Engineer: The target is an ankyrin repeat domain-containing protein from Nocardiaceae: MTEPTPSDLTALRARAAGGDQDAIDELVEQGTVDDLRSLAAAGNSDAVDMLVERAGEREDRDELQRLAAGGSQDAADILEELDG

The starting antibody Fv, numbered sequentially along each chain, is: VH: QVQLVQSGAEVKKPGASVKVSCKASGYNLNDEVIHWVRQAPGQRLEWMGDIDFPNGIAGYNQKFKGRVTITRDTSASTAYMELSSLRSEDTAVYYCARSRDFAMPSWGQGTLVTVSS VL: DIVMTQSPLSLPVTPGEPASISCRSRQSLLGRNGKTYLAWYLQKPGQSPQLLIYKVSNRASGVPDRFSGSGSGTDFTLKISRVEAEDVGVYYCFQRRLRSKTFGGGTKLEIK

Backbone model:
């Protein structure tokens, strides 16, 4: 996987803001944590799932706890495995 | 695109310490985990530990039992791995690698550390 | 730590023929989240490892489609549909189940 450039993400954000679903899907895969949080706040469940994966990869217990409190069973499962 | 450049080869005596650096160029490490992996001559790759670059929290392979310390300098976009109480079996190439998708798509060029009396 | 065992240790292959490399874990790699973080790397002579496959079956950027990964639980396979000379090197599987992060012992692929 090639890391996206800032201008690549800028183009995806512009298209996503216009409602382009392909761009939204790509932004979920390649966007920053802030991009994912914005999409999650807008109700995108794929963005929530990706936030959970990123928090798991970083072993970020605080973020996993927040995501679990927000209803993510995946985050709760990861957090339980990290603790045990 | 992302390039991890490691410090140069080192020769050390048993009992000494070594500190290897790993600098990201052309990219900042704000959302990154950096892994450290070593490879003794003719042996498999061995995971040593990692560091969550934003918060500075490190995790370690228990095999090294407090001999390894992983740190970072956010302003320099650089991670460090220090291995203390060196033994001859610590002779290896030491790699840094960035984490993505629970794998390591980008690796430094490696740093040979030779421990000999 | 979850022990990873690869077979074969050495794999001589005629160019153009398929190759298959096995990786087994002592414990299931299936996480409570239903996900499995199993990767494959190629280390060509004198080089740093390079990522081939992540999350069991996803090809990394720039990796030819002749490489494929499969498996679940404790048994995983890397397949090369038609081996080329540039594929020589040592192949490693790598698992990341939470805090455990271990490599397999490696499989050396050679042209015979």
């Amino acid at each position: 996987m090639t890391e996206p450039t800032p201008s690549d993400l800028t183009a995806l954000r512009a298209r996503a803001a216009g409602g382009d679903q392909d761009a939204i899907d790509e932004l979920v895969e390649q966007g920053t944590v802030d991009d994912l949080r914005s999409l999650a706040a807008a109700g995108n469940s794929d963005a929530v799932d990706m936030l959970v994966e990123r928090a798991g990869e970083r072993e970020d217990r605080d973020e996993l706890q927040r995501l679990a409190a927000g209803g993510s069973q995946d985050a709760a499962d990861i957090l339980e495995e990290l603790d045990g | 695109q992302v390039q991890l450049v490691q410090s140069g080869a080192e020769v050390k005596k048993p009992g000494a310490s070594v500190k290897v650096s790993c600098k990201a160029s052309g990219y900042n490490l704000n959302d990154e985990v950096i892994h450290w992996v070593r490879q003794a001559p003719g042996q498999r790759l061995e995971w040593m530990g990692d560091i969550d670059f934003p918060n500075g929290i490190a995790g370690y392979n228990q095999k090294f039992k407090g001999r390894v310390t992983i740190t970072r300098d956010t302003s320099a976009s650089t991670a460090y791995m220090e291995l203390s109480s060196l033994r001859s079996e610590d002779t290896a190439v030491y790699y840094c690698a960035r984490s993505r998708d629970f794998a390591m798509p980008s690796w430094g060029q490696g740093t040979l550390v030779t421990v000999s009396s | 730590d979850i022990v990873m065992t690869q077979s074969p240790l050495s794999l001589p292959v005629t160019p153009g023929e398929p190759a298959s490399i096995s990786c087994r874990s002592r414990q299931s790699l299936l996480g409570r989240n239903g996900k499995t973080y199993l990767a494959w790397y190629l280390q060509k002579p004198g080089q740093s490892p390079q990522l081939l496959i992540y999350k069991v079956s996803n090809r990394a950027s720039g990796v030819p489609d002749r490489f494929s990964g499969s498996g679940s639980g404790t048994d995983f396979t890397l397949k090369i549909s038609r081996v080329e000379a540039e594929d020589v090197g040592v192949y490693y599987c790598f698992q990341r189940r939470l805090r455990s992060k271990t490599f397999g012992g490696g499989t050396k692929l050679e042209i015979k």

Analyst: Every structure and outcome here is a prediction, with no affinity measurement behind it.

Engineer: The first mutant has lysine in place of VH Pro54 and aspartate in place of VL Gly31. The old residues graze target Arg58 and Glu81, respectively. What happens?

Analyst: Predicted affinity decreases sharply, and no reliable binding mode emerges. Each edit puts a charge near a like charge on the target, so repulsion is a plausible cause.

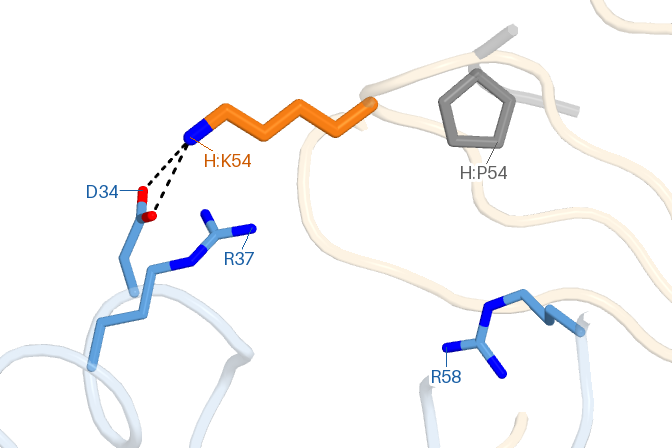
Lysine in place of VH Pro54 near target Asp34, Arg37 and Arg58, with the old side chain gray, the new one orange and target residues blue. These views use one predicted model apiece and draw its polar contacts as dashes; the text goes by what most predictions agree on, which may be fewer bonds.

Engineer: What about asparagine in place of VH Phe102 and tyrosine in place of VL Asn33?

Analyst: The phenylalanine lies against target Glu53, Gly56 and Glu57, and the original asparagine against target Ile78. This mutant ranks worse and cannot be placed with confidence. Losing the VH ring or crowding the VL loop could be responsible.

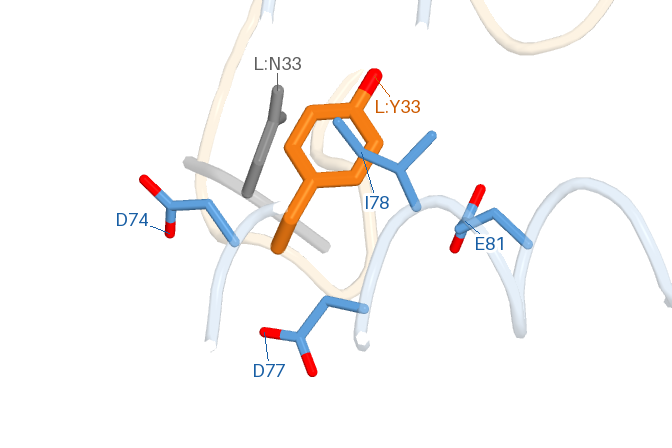
Tyrosine in place of VL Asn33, with target Asp74, Asp77, Ile78 and Glu81.

Engineer: And lysine in place of VL Arg32, with leucine in place of VL Lys101?

Analyst: The arginine contacts target Asp77, Glu80 and Glu81, forming a salt bridge with Glu80, while VL Lys101 pairs with target Glu59. The edits are predicted to diminish binding. Weaker charge pairing may contribute, but there is no dependable pose to show it.

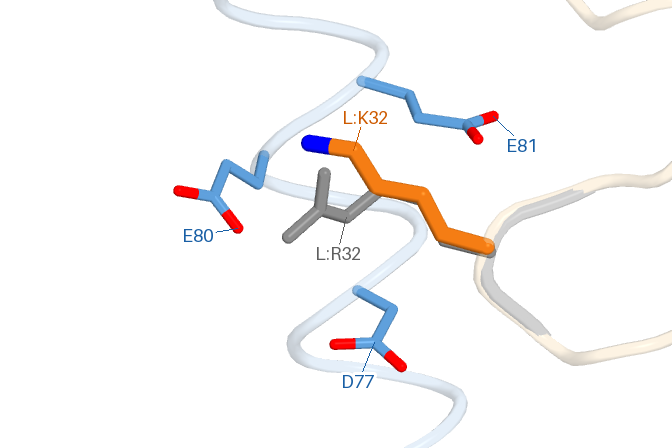
Lysine in place of VL Arg32, with target Asp77, Glu80 and Glu81.

Engineer: How about tyrosine in place of VH Asn55 and isoleucine in place of VL Arg99?

Analyst: The asparagine brushes target Arg58. The arginine rests on target Leu82 and hydrogen-bonds to its backbone, though it also sits near the positive target Arg61. The result is a predicted loss, with an uncertain pose. Any relief from repulsion may be outweighed by the missing hydrogen bond or tyrosine's bulk.

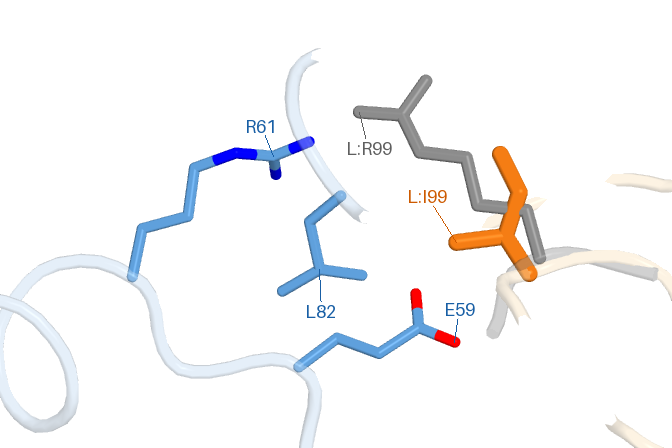
Isoleucine in place of VL Arg99, laid onto the parent's pose, with target Glu59, Arg61 and Leu82.

Engineer: Still from the starting sequence, what about tyrosine in place of VH Phe102 and lysine in place of VL Arg32?

Analyst: The old ring covers target Glu53, Gly56 and Glu57, and the arginine pairs with target Glu80. This mutant ranks better and becomes the parent sequence. Tyrosine keeps the ring contacts and adds hydrogen bonds to the backbone of target Glu53 and Glu57. Lysine preserves the salt bridge, although VL Asn33 loses touch with target Ile78. The added hydroxyl is a likely contributor, but neither edit is tested alone.

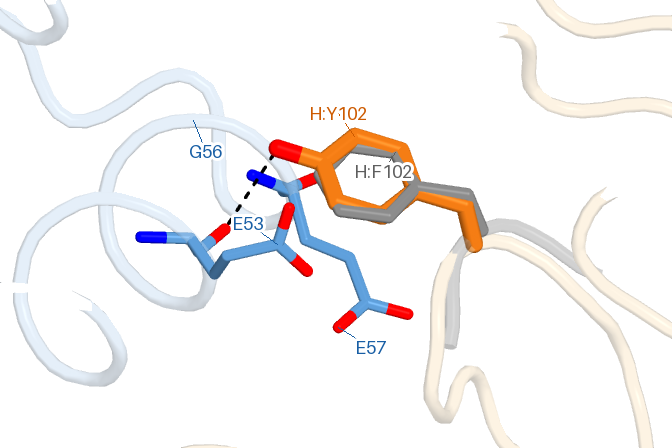
Tyrosine in place of VH Phe102, with target Glu53, Gly56 and Glu57.

Engineer: What follows from phenylalanine in place of VL Lys32 and lysine in place of VL Tyr37?

Analyst: VL Lys32 bridges to target Glu80, and the tyrosine only just reaches target Glu53. The pair is predicted to be very damaging, and the pose is unresolved. Phenylalanine cannot form the bridge, and the tyrosine may have been supporting its own loop.

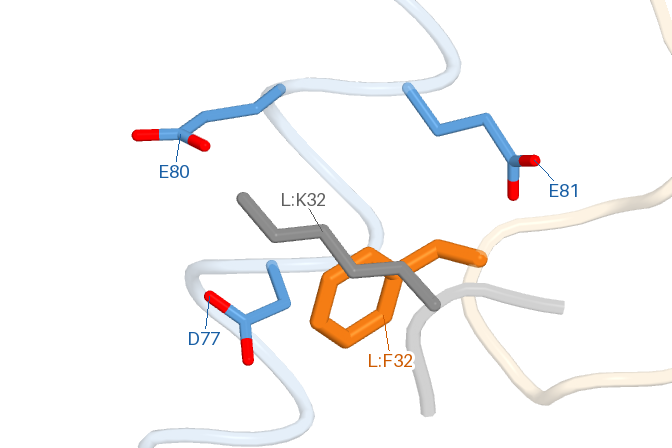
Phenylalanine in place of VL Lys32, with target Asp77, Glu80 and Glu81.

Engineer: Suppose phenylalanine returns in place of VH Tyr102, with arginine in place of VL Gly31?

Analyst: The tyrosine hydrogen-bonds to the target backbone at Glu53 and Glu57, and the glycine skims target Glu81. This ranks far worse than the parent sequence, without a trustworthy pose. Removing the hydroxyl may be costly, though the arginine's effect cannot be separated here.

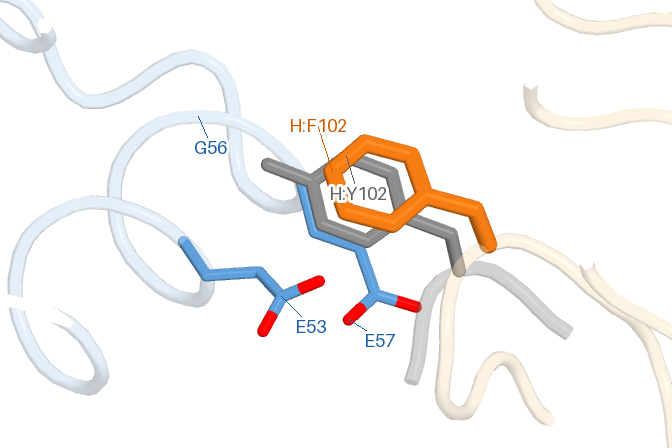
Phenylalanine in place of VH Tyr102, with target Glu53, Gly56 and Glu57.

Engineer: And serine in place of VH Tyr102, with valine in place of VL Lys101?

Analyst: The tyrosine spans target Glu53, Gly56 and Glu57, and the lysine pairs with target Glu59. The predicted loss is large, and no convincing complex forms. Serine has a hydroxyl but probably lacks the ring's reach and surface, while valine removes a charge.

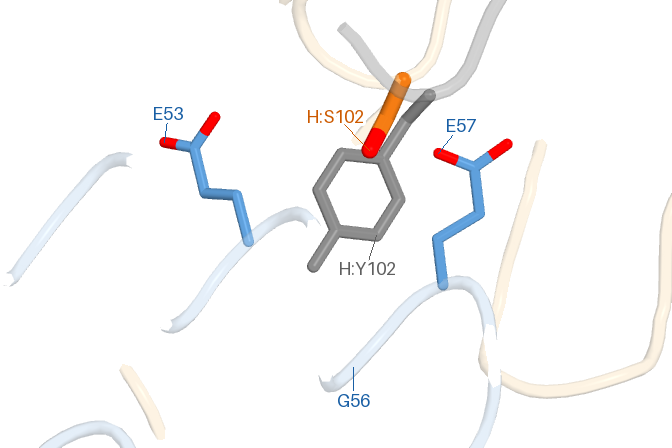
Serine in place of VH Tyr102, with target Glu53, Gly56 and Glu57.

Engineer: What of phenylalanine in place of VH Tyr27 and tryptophan in place of VL Ser61?

Analyst: In the parent sequence, this tyrosine has no lasting target contact, and the serine meets target Met1. The edits are predicted to be tolerated, with no clear gain, and are not kept. Phenylalanine grazes target Glu3, and tryptophan grazes target Met1 and Thr2. That terminal loop may be too mobile to reward extra bulk.

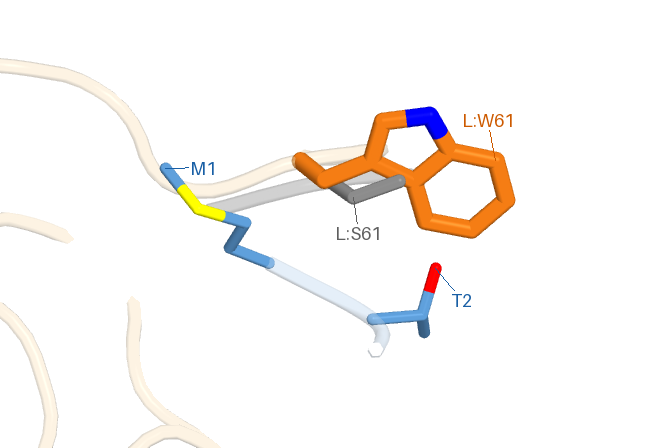
Tryptophan in place of VL Ser61, with target Met1 and Thr2.

Engineer: Next is histidine in place of VH Asp101, with arginine in place of VL Gly31.

Analyst: The aspartate's backbone hydrogen-bonds to target Glu57, and the glycine lightly touches target Glu81. Predicted affinity increases greatly, making this the parent sequence. Histidine rests against target Met50 and hydrogen-bonds to target Glu53, while arginine forms a salt bridge with target Glu81. VL Asn33 and VL Lys35 also engage target Asp74, and the asparagine regains target Ile78, although VH Tyr102 loses its bond to the target Glu53 backbone.

Removing a negative charge and adding a positive one probably suits this acidic surface. The same arginine appeared in a poorly ranked mutant lacking VH Tyr102, so the accompanying residues matter.

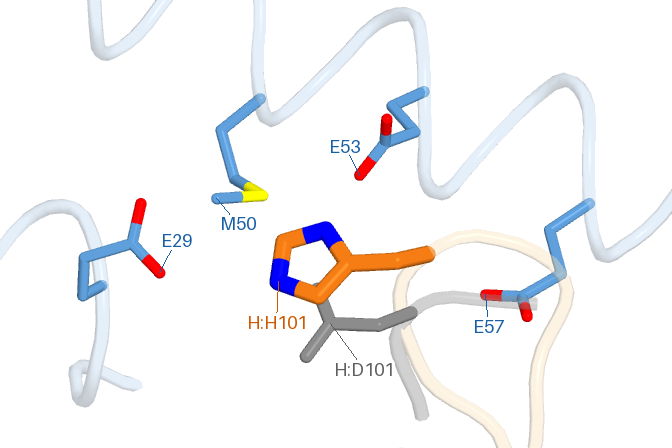
Histidine in place of VH Asp101, with target Glu29, Met50, Glu53 and Glu57.

Engineer: How do isoleucine in place of VH Val33 and phenylalanine in place of VH Met104 fare?

Analyst: The valine sits against target Arg58, while the methionine has no consistent target contact. The mutant is predicted to diminish binding severely. The pose shifts, isoleucine meets target Arg54 instead, and VH loses hydrogen bonds from Ser99 and Arg100 to target Glu57 and from His101 to target Glu53. Others form, but the larger side chains may push the binder out of its fit.

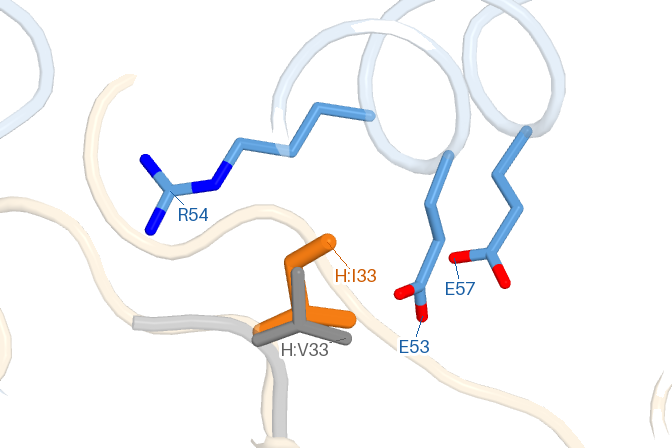
Isoleucine in place of VH Val33, with the old binder laid onto the new pose beside target Glu53, Arg54 and Glu57.

Engineer: And threonine in place of VH Asn28, with aspartate in place of VH Glu32?

Analyst: Neither old residue holds a steady contact with the target. Predicted affinity is essentially unchanged, so the parent sequence stays. The replacements make no steady contact either, which likely explains it.

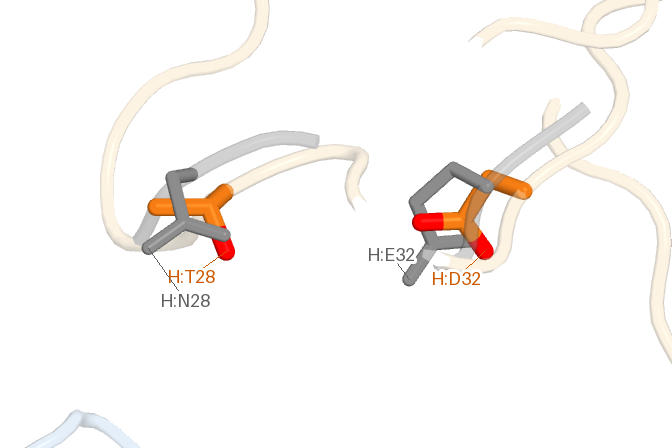
Threonine in place of VH Asn28 and aspartate in place of VH Glu32, with no target residue close enough to draw.

Engineer: What about glutamate in place of VH Asp31 and leucine in place of VL Lys32?

Analyst: The aspartate contacts target Val33 and Arg54, and the lysine bridges to target Glu80. The mutant ranks about level and is not carried forward. Glutamate gains a salt bridge with target Arg54, while leucine loses the lysine's bridge but keeps its other contacts. The effects may cancel, or the lost bridge may matter little.

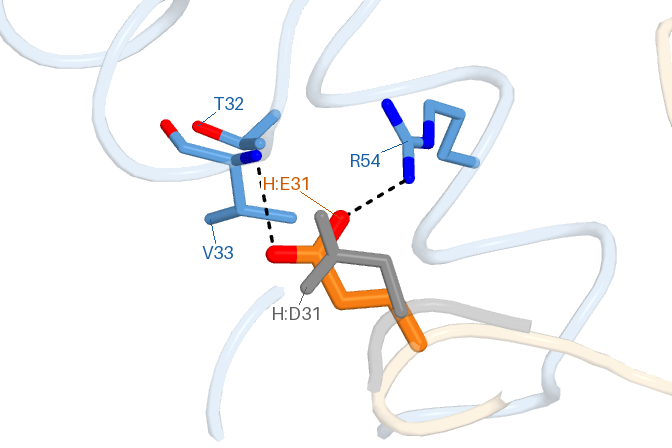
Glutamate in place of VH Asp31, with target Thr32, Val33 and Arg54.

Engineer: Then leucine in place of VH Pro54, with asparagine in place of VH His101?

Analyst: The proline brushes target Arg58, and the histidine engages target Met50 and Glu53. This is a large predicted loss. Leucine reaches target Val33, but asparagine offers only a backbone hydrogen bond to target Glu57, and VL Asn33 lets go of target Asp74 and Ile78. Both histidine's contacts and proline's rigidity may be missed.

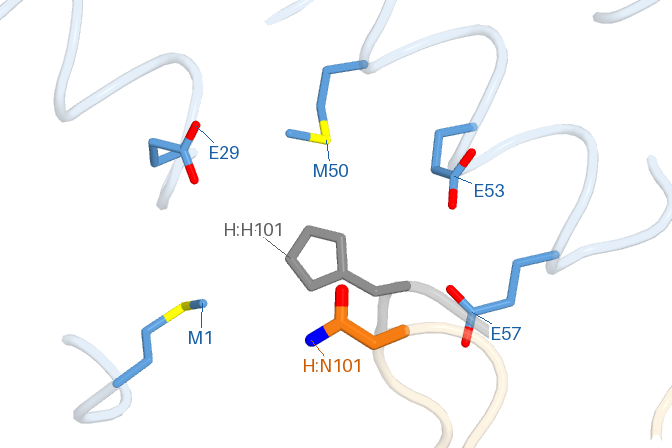
Asparagine in place of VH His101, with target Met1, Glu29, Met50, Glu53 and Glu57.

Engineer: How about histidine in place of VL Arg31 and tyrosine in place of VL Lys32?

Analyst: The old residues form salt bridges with target Glu81 and Glu80, respectively. Predicted affinity decreases. The binder adopts a different pose, with histidine against target Asp49 and tyrosine against target Gln73 and Asp74. Removing both positive charges probably releases this loop from the glutamates.

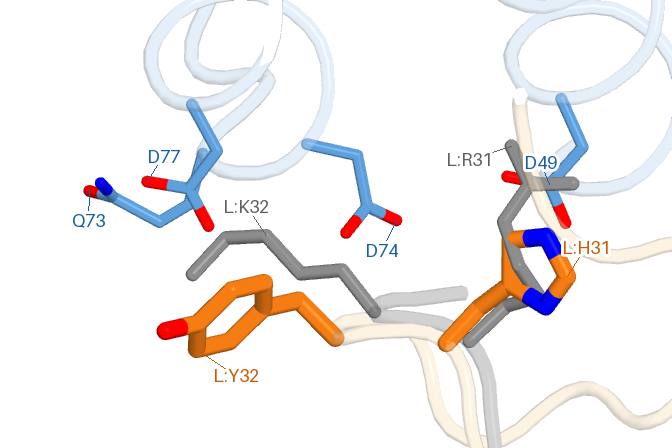
Histidine in place of VL Arg31 and tyrosine in place of VL Lys32, with the old binder laid onto the new pose beside target Asp49, Gln73, Asp74 and Asp77.

Engineer: And aspartate in place of VH Glu32, with leucine in place of VL Lys101?

Analyst: Neither old residue steadily contacts the target in this parent sequence. The pair is predicted to be advantageous and is kept. Aspartate just reaches target Arg54, leucine makes no lasting contact, and VL Arg99 settles against target Glu59. These small changes do not clearly explain the gain. The lysine may be easier to replace now that it no longer pairs with target Glu59.

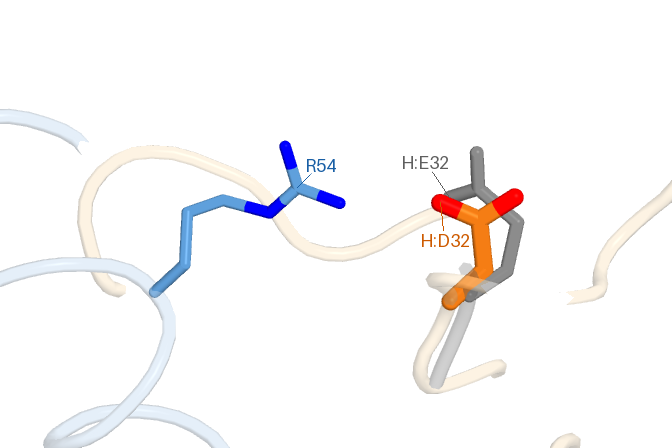
Aspartate in place of VH Glu32, with target Arg54.

Engineer: Which design is best overall?

Analyst: That last mutant, which ranks far better than the start and has a confidently predicted interface. It carries VH Asp32, His101 and Tyr102, and VL Arg31, Lys32 and Leu101.

Its sequence is: VH: QVQLVQSGAEVKKPGASVKVSCKASGYNLNDDVIHWVRQAPGQRLEWMGDIDFPNGIAGYNQKFKGRVTITRDTSASTAYMELSSLRSEDTAVYYCARSRHYAMPSWGQGTLVTVSS VL: DIVMTQSPLSLPVTPGEPASISCRSRQSLLRKNGKTYLAWYLQKPGQSPQLLIYKVSNRASGVPDRFSGSGSGTDFTLKISRVEAEDVGVYYCFQRRLRSLTFGGGTKLEIK

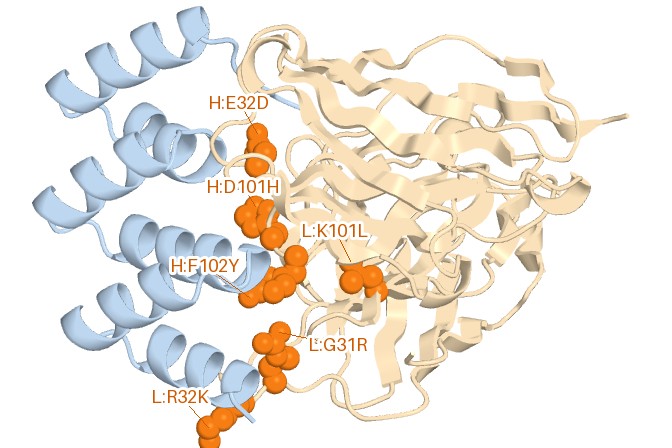
The whole final complex, with the target pale blue, the binder pale orange and side chains that differ from the start as orange spheres.

Engineer: What does this target want from a binder?

Analyst: The edits come in pairs, so individual roles are inferred. The predictions favor tyrosine at VH 102, offering a ring and a hydroxyl to the target helix at Glu53, Gly56 and Glu57, and histidine at VH 101, reaching target Glu29, Met50 and Glu53. They favor positive side chains at VL 31 and 32 facing target Glu81 and Glu80, although leucine at VL 32 is tolerated in one pairing, with VL Asn33 meeting target Asp74 and Ile78. The target's Arg54 and Arg58 take acidic partners, VH Asp31 and Asp52.

They disfavor mutants that remove the VH 102 ring, put aromatics at VL 32, replace VH Pro54, or enlarge VH Val33 and Met104 together. Extra bulk at the target's N-terminus brings no predicted benefit.